Nanobody variants against a mixed helix-and-strand face of Roseivivax acylphosphatase

The target was an acylphosphatase from Roseivivax, one of a family of small enzymes that hydrolyze acyl phosphates. The sequence used may be one domain of the protein. The binder was a nanobody of 114 residues. Each variant was built on the best design so far, called the current lead. Every statement about binding here comes from a model's output; nothing was measured.

Target sequence: MAEIAAKVTVRGKVQGVGYRAYVQEKAAGAHVRGWVRNAEDGSVEALLAGEALDIEKVVQEMRGGPSGAQVEDVQSAPASTDEARGCKDLVVRQ

Starting nanobody: QVQLVESGGGLVQAEGSLRLSCLVSGDLFNSSSLGWYRQAPGKQREFVARILLFWFLEYADSVRGRFTISKDNSKKTLYLQMGSLQPEDTAVYYCRLNYRRDYWGQGTQVTVSS

Structure prediction before any mutation:
């Protein structure tokens, strides 16, 4: 199976609630690499690279989020695996 | 409440075509992974086609090149265009919606005569 990448944006009450650590945990369990960060507009952005089904599993978990989160919207778009260059697992960026 | 209603099944001659539809009620259509599965008599339900991540299309090898999955977000309807149908495509076809859990339709029968 070919590796693909998706850029995922999550909106709602999603910063300051342990969301990035939650994504790291789910991505590790699904063998998805890339990065996750808090964006200036209050959203959480993730670049997820792996097999499509594995990325889908991570995105399904992101729809729920950790117990303190209130997820209002999740968007996904195609991305290049080059955007995950150097990421061996899912890393938190600032 | 999410409900999925399939339609478009029927009896068709080999090499014929059908288009299946799955109308989704409720709010989850635009937020979900969507797909088609089928079950022939005496067999396990099997994957046919799906849309992951809102944009990534995947097909079972047995249907690649003959079937096309698509959706219309405004009508909240998932489609399966089936071409070059063969008797082995005979099955009940099920619509699946996945948003943290699975939701299934009741199925629509497709019968392909030789």
């Amino acid at each position: 199976m070919a590796e693909i990448a998706a850029k995922v944006t999550v909106r709602g009450k999603v910063q300051g609630v342990g969301y990035r650590a939650y994504v790291q945990e789910k991505a590790a369990g699904a063998h998805v690499r890339g990065w996750v960060r808090n964006a200036e507009d209050g959203s959480v952005e993730a670049l997820l690279a792996g097999e499509a089904l594995d990325i889908e599993k991570v995105v399904q978990e992101m729809r729920g989020g950790p117990s303190g989160a209130q997820v209002e919207d999740v968007q996904s778009a195609p991305a290049s695996t080059d955007e995950a260059r150097g990421c061996k697992d899912l890393v938190v960026r600032q | 409440q999410v409900q999925l209603v399939e339609s478009g099944g029927g009896l068709v001659q080999a090499e014929g075509s059908l288009r299946l539809s799955c109308l989704v009620s409720g709010d989850l259509f635009n937020s979900s992974s969507l797909g088609w599965y089928r079950q022939a008599p005496g067999k396990q339900r099997e994957f046919v086609a799906r849309i992951l991540l809102f944009w990534f299309l995947e097909y079972a090898d047995s249907v690649r090149g003959r079937f096309t999955i698509s959706k219309d977000n405004s009508k909240k309807t998932l489609y399966l265009q089936m071409g070059s149908l063969q008797p082995e495509d005979t099955a009940v076809y099920y619509c699946r919606l996945n948003y943290r859990r699975d939701y299934w339709g009741q199925g629509t029968q497709v019968t392909v005569s030789s």

Both chains are numbered sequentially, so the nanobody positions do not follow an antibody numbering scheme.

The chemical problem was a surface of mixed character. One target helix offered greasy side chains (A52, L53, I55, V59) interleaved with charged and polar ones (E56, Q60, E61, R63). Beside it, strand residues I4, A6, S76, A77 and P78 formed a small, mostly nonpolar patch. A binder had to cover the greasy parts without burying charge badly, and had to live with acidic E56 in the middle. In the starting design, CDR2 did most of the covering: L52 and L53 lay along the helix, while W55 and F56 reached the strands. CDR1 met E56 and R63 through S33 and S31, and CDR3 met Q60 and R63 through N98, Y99 and R100.

As a variant of the starting design, F to G at position 54 was predicted to be a stronger binder of the target, and it became the current lead. F54, in CDR2, had rested against the target's R63, Q75 and S76; G54 made no steady contact. Binder R100 gained a contact with target G64, while the backbone hydrogen bond from L53 to S76 was lost. The contacts do not explain the gain. One inference is that a large aromatic ring beside charged and polar residues had been earning little.

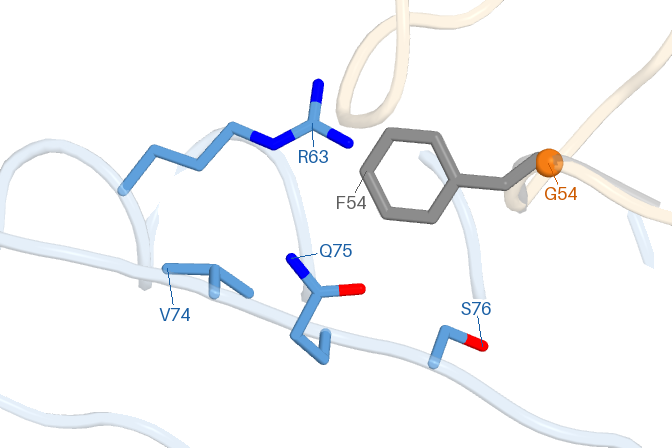
Close-up of F to G at position 54, with the old side chain in gray, the new one in orange and target residues R63, V74, Q75 and S76 in blue. In every panel, a dashed line is a polar contact in that particular model; the discussion ignores those that don't recur across predictions.

With N to Y at position 98 in place, the target was predicted to be engaged about as well as by the current lead, which stayed as it was. N98, in CDR3, had made a backbone hydrogen bond and a further hydrogen bond to the target's Q60. Y98 replaced both with packing against the same residue, and R100 lost its contact with G64. Plausibly, an aromatic surface over Q60 made up for the lost polar contacts.

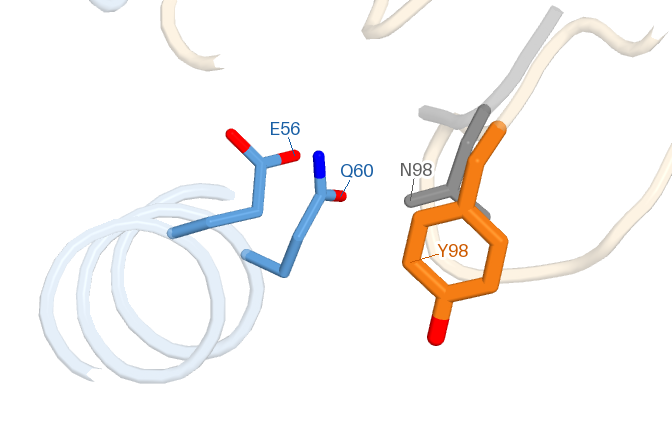
Close-up of N to Y at position 98, with target residues E56 and Q60 drawn.

What the paired changes L to I at position 52 and Y to F at position 99 produced, where the target was concerned, was tighter predicted binding, and the pair was carried forward. In CDR2, I52 kept the contacts of L52 with the target's A52, L53 and E56. In CDR3, Y99 had lain against R63, whereas F99 lay against Q60. Around them, S31 exchanged a backbone hydrogen bond to R63 for packing against it, and S33 gained a backbone hydrogen bond to E56. W55 lost its contact with S76, and N98 kept only its backbone hydrogen bond to Q60. The two changes arrived together, so neither can be credited alone.

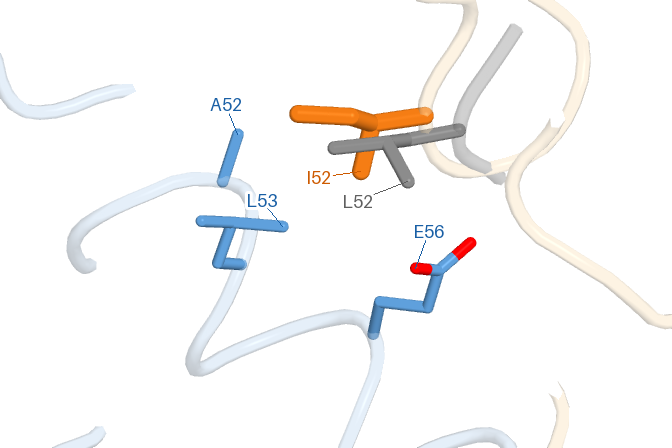
Close-up of L to I at position 52, with target residues A52, L53 and E56 drawn.

From what the model said, R to Y at position 50 together with I to D at position 52 likely diminished binding by a large margin, so the current lead was kept. Both positions are in CDR2. In the lead, R50 sat against the target's L53, and I52 covered A52, L53 and E56. The model did not settle on a trustworthy placement for the variant, so its new contacts cannot be described. An aspartate facing two greasy residues and an acidic one is a likely problem, but the share owed to Y50 is unknown.

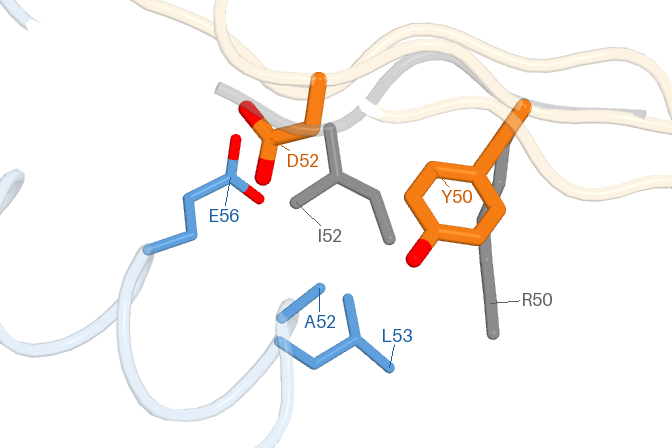
Close-up of I to D at position 52 and R to Y at position 50, laid onto the earlier design's pose, with target residues A52, L53 and E56 drawn.

As a variant of the current lead, N to H at position 98 was predicted to be about as effective a binder of the target, and the lead did not change. H98 kept the backbone hydrogen bond to the target's Q60. Elsewhere, S33 lost one of its two hydrogen bonds to E56. Since the contact at position 98 ran through the backbone, it is reasonable that this swap of side chain mattered little.

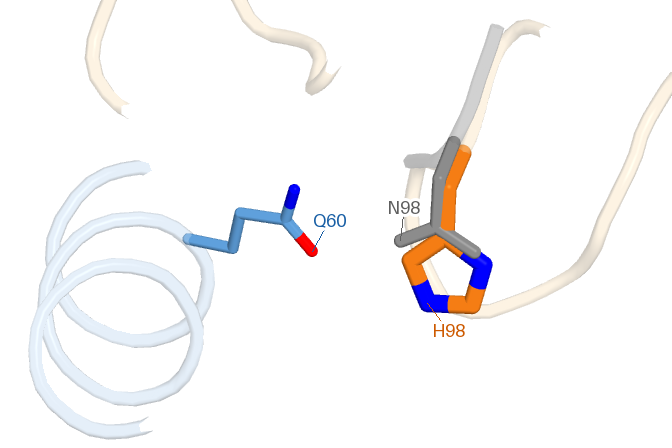
Close-up of N to H at position 98, with target residue Q60 drawn.

With S to E at position 32 in place, the target was predicted to be engaged worse than by the current lead, and the change was dropped. S32, in CDR1, had only grazed the target's E56 and Q60; E32 only grazed E56 and R63. Neighboring S33 lost its backbone hydrogen bond to E56. A likely reason is repulsion between the new negative charge and E56, which nearby R63 did not offset.

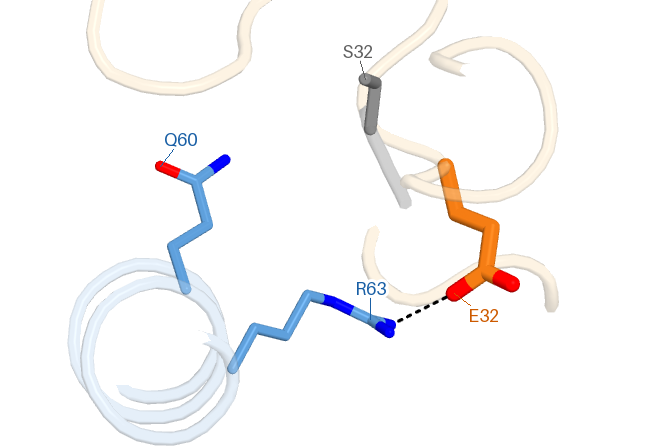
Close-up of S to E at position 32, with target residues Q60 and R63 drawn.

What S to Y at position 31 produced, where the target was concerned, was essentially unaltered predicted binding, and the lead stood. This CDR1 residue lay against the target's R63 before and after the change. The larger aromatic side chain reached no new partner, which may be why it brought no benefit.

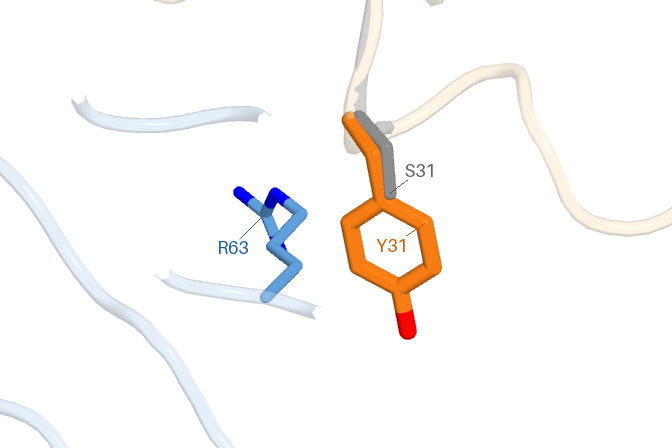
Close-up of S to Y at position 31, with target residue R63 drawn.

From what the model said, F to I at position 99 likely diminished binding, and F99 was retained. F99, in CDR3, had packed against the target's Q60, while I99 made only marginal contact with it. S33 also lost its backbone hydrogen bond to E56. The inference is that the flat aromatic ring covered Q60 in a way the smaller, branched side chain did not.

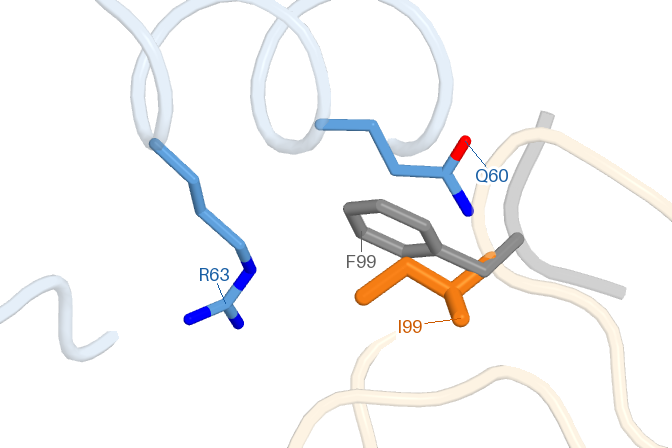
Close-up of F to I at position 99, with target residues Q60 and R63 drawn.

As a variant of the current lead, N to E at position 98 was predicted to be a weaker binder of the target, so N98 stayed. The backbone hydrogen bond to the target's Q60 survived, but E98 brought a negative charge close to E56. Tyrosine and histidine had been tolerated here, so charge, rather than the loss of asparagine itself, is the likelier fault.

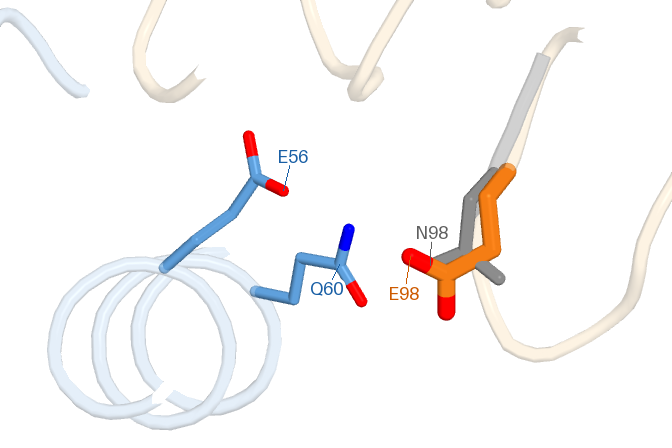
Close-up of N to E at position 98, with target residues E56 and Q60 drawn.

With L to Q at position 53 in place, the target was predicted to be engaged far worse than by the current lead, which was kept. L53, in CDR2, had nestled against the target's I55, E56 and V59 and made a backbone hydrogen bond to E56. Q53 made hydrogen bonds to E56 and S76 and touched V59 and S76, but it no longer covered I55. N98 gained a hydrogen bond to Q60, while S33 lost both of its bonds to E56. The probable cause is a polar side chain placed where a greasy one had been shielding greasy neighbors.

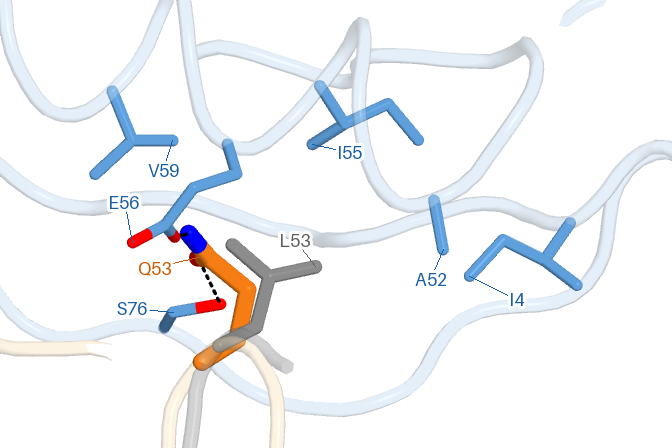
Close-up of L to Q at position 53, with target residues I4, A52, I55, E56, V59 and S76 drawn.

What I to V at position 52 produced, where the target was concerned, was about the same predicted binding, and the lead remained. V52 kept the contacts of I52 with the target's A52, L53 and E56. Both side chains are branched and greasy, so their near equivalence is unsurprising.

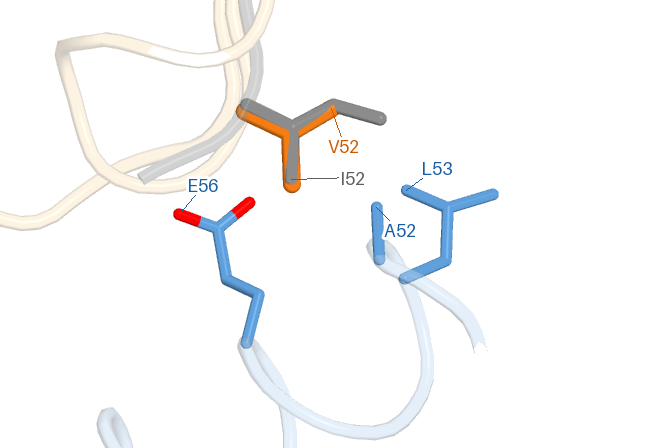
Close-up of I to V at position 52, with target residues A52, L53 and E56 drawn.

From what the model said, S to A at position 33 likely enhanced binding, and A33 entered the current lead. S33, in CDR1, had made two hydrogen bonds to the target's E56, one of them from its backbone. A33 made neither and simply packed against E56. On contacts alone this looks like a loss. Perhaps a small nonpolar side chain was easier to bury here than a hydroxyl.

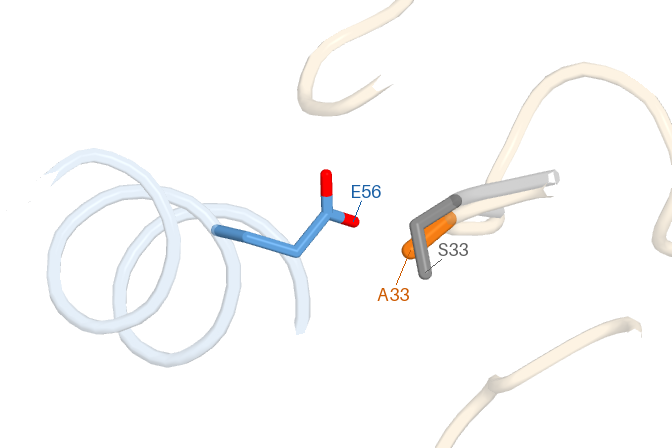
Close-up of S to A at position 33, with target residue E56 drawn.

As a variant of the current lead, R to K at position 100 was predicted to be about as effective a binder of the target, and the lead was unchanged. R100, in CDR3, had made a backbone hydrogen bond to the target's Q60 and a salt bridge with E61. K100 kept the first and lost the second, which suggests that the salt bridge contributed little.

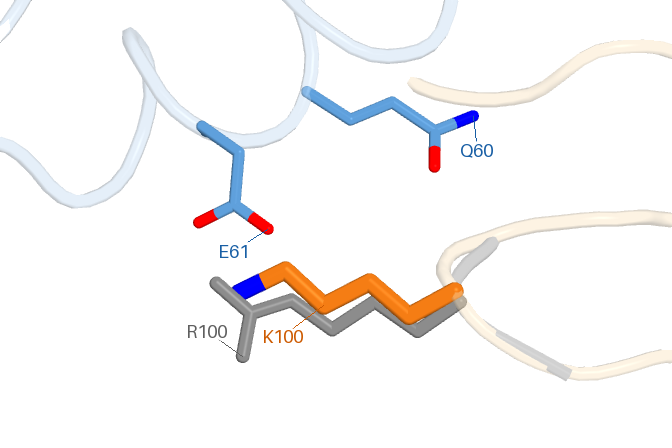
Close-up of R to K at position 100, with target residues Q60 and E61 drawn.

With S to D at position 32 in place, the target was predicted to be engaged far worse than by the current lead, and S32 was kept. D32 formed a salt bridge with the target's R63, but it also packed against E56, like charge to like. S31 lost its contact with R63. The repulsion from E56 probably outweighed the attraction to R63, in keeping with the result for glutamate at this position.

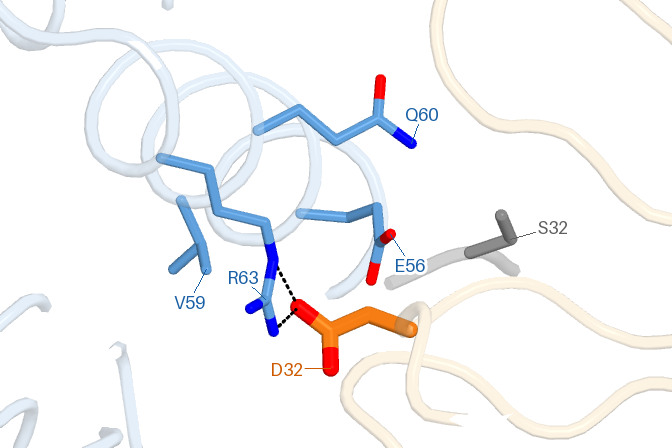
Close-up of S to D at position 32, with target residues E56, V59, Q60 and R63 drawn.

What R to F at position 100 produced, where the target was concerned, was nearly unaltered predicted binding, so R100 remained. F100 kept the backbone hydrogen bond to the target's Q60 and exchanged the salt bridge with E61 for packing against Q60 and E61. As with lysine, the shared backbone bond may matter more than the side chain.

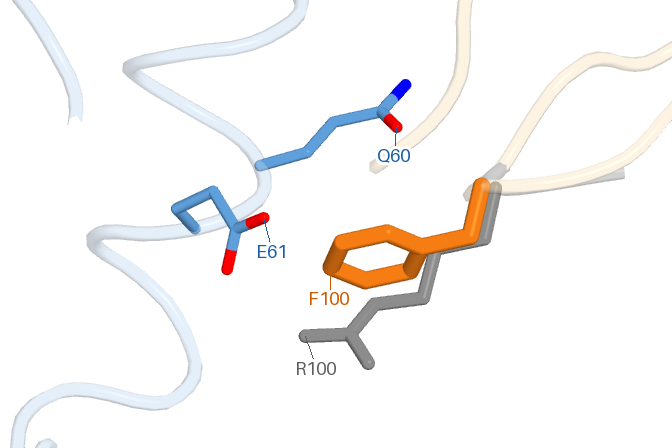
Close-up of R to F at position 100, with target residues Q60 and E61 drawn.

From what the model said, S to Y at position 31, now alongside A33, likely had little or no effect on binding, and the lead was kept. Y31 again lay against the target's R63, as S31 had. L53 lost its backbone hydrogen bond to S76. The result matched the earlier one, so the extra aromatic bulk again appeared to add nothing.

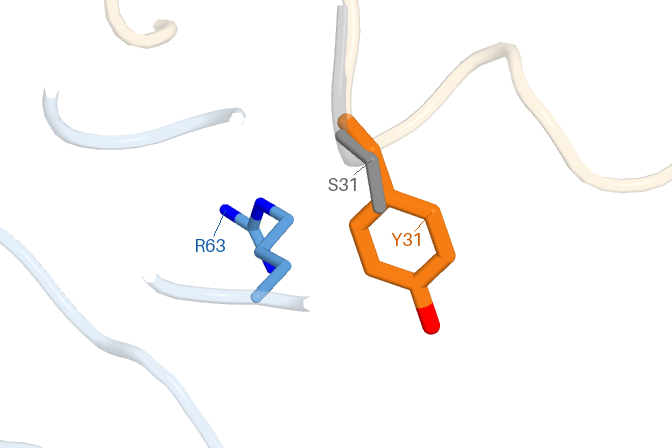
Close-up of S to Y at position 31, with target residue R63 drawn.

As a variant of the current lead, F to E at position 99 was predicted to be a far weaker binder of the target, and F99 stayed. E99 made only slight contact with the target's Q60, where F99 had packed well, and R100 lost its backbone hydrogen bond to Q60. Replacing an aromatic surface with a charged, water-loving side chain is the likely reason.

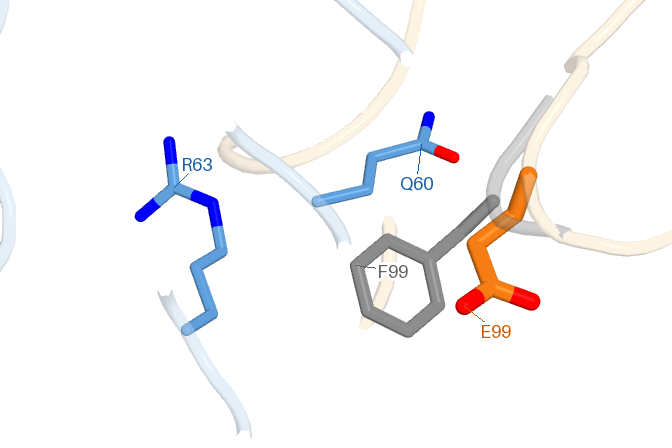
Close-up of F to E at position 99, with target residues Q60 and R63 drawn.

The best design therefore carried four changes from the start: S to A at position 33, L to I at 52, F to G at 54 and Y to F at 99. It was predicted to bind far better than the starting design, and the model was confident in its interface.

Final nanobody: QVQLVESGGGLVQAEGSLRLSCLVSGDLFNSSALGWYRQAPGKQREFVARIILGWFLEYADSVRGRFTISKDNSKKTLYLQMGSLQPEDTAVYYCRLNFRRDYWGQGTQVTVSS

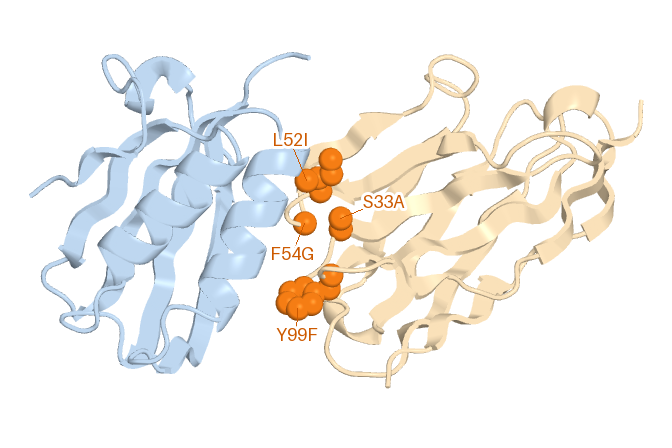
The whole final complex, with the target in pale blue, the binder in pale orange and the side chains that differ from the start as orange spheres.

Taken together, the predictions favor a binder whose CDR2 supplies the greasy core. Position 53 wants a greasy side chain such as leucine against I55 and V59, and glutamine there was costly. Position 52 accepts isoleucine or valine over A52 and L53; aspartate is best avoided, though it was seen only alongside a change at position 50. W55 and F56 cover the strand patch in the final design but were never varied, so their importance is untested. At position 54, glycine was favored over phenylalanine.

In CDR3, position 99 wants an aromatic ring against Q60: isoleucine was worse and glutamate far worse. Whether phenylalanine beats tyrosine there remains open, because that change came paired with another. Positions 98 and 100 tolerate varied side chains, but glutamate at 98 was unfavorable. In CDR1, position 33 favors small, nonpolar alanine, and position 31 accepts serine or tyrosine. The clearest warning concerns acidic side chains near E56: at positions 32 and 98 they weakened predicted binding, even when R63 was close enough to form a salt bridge.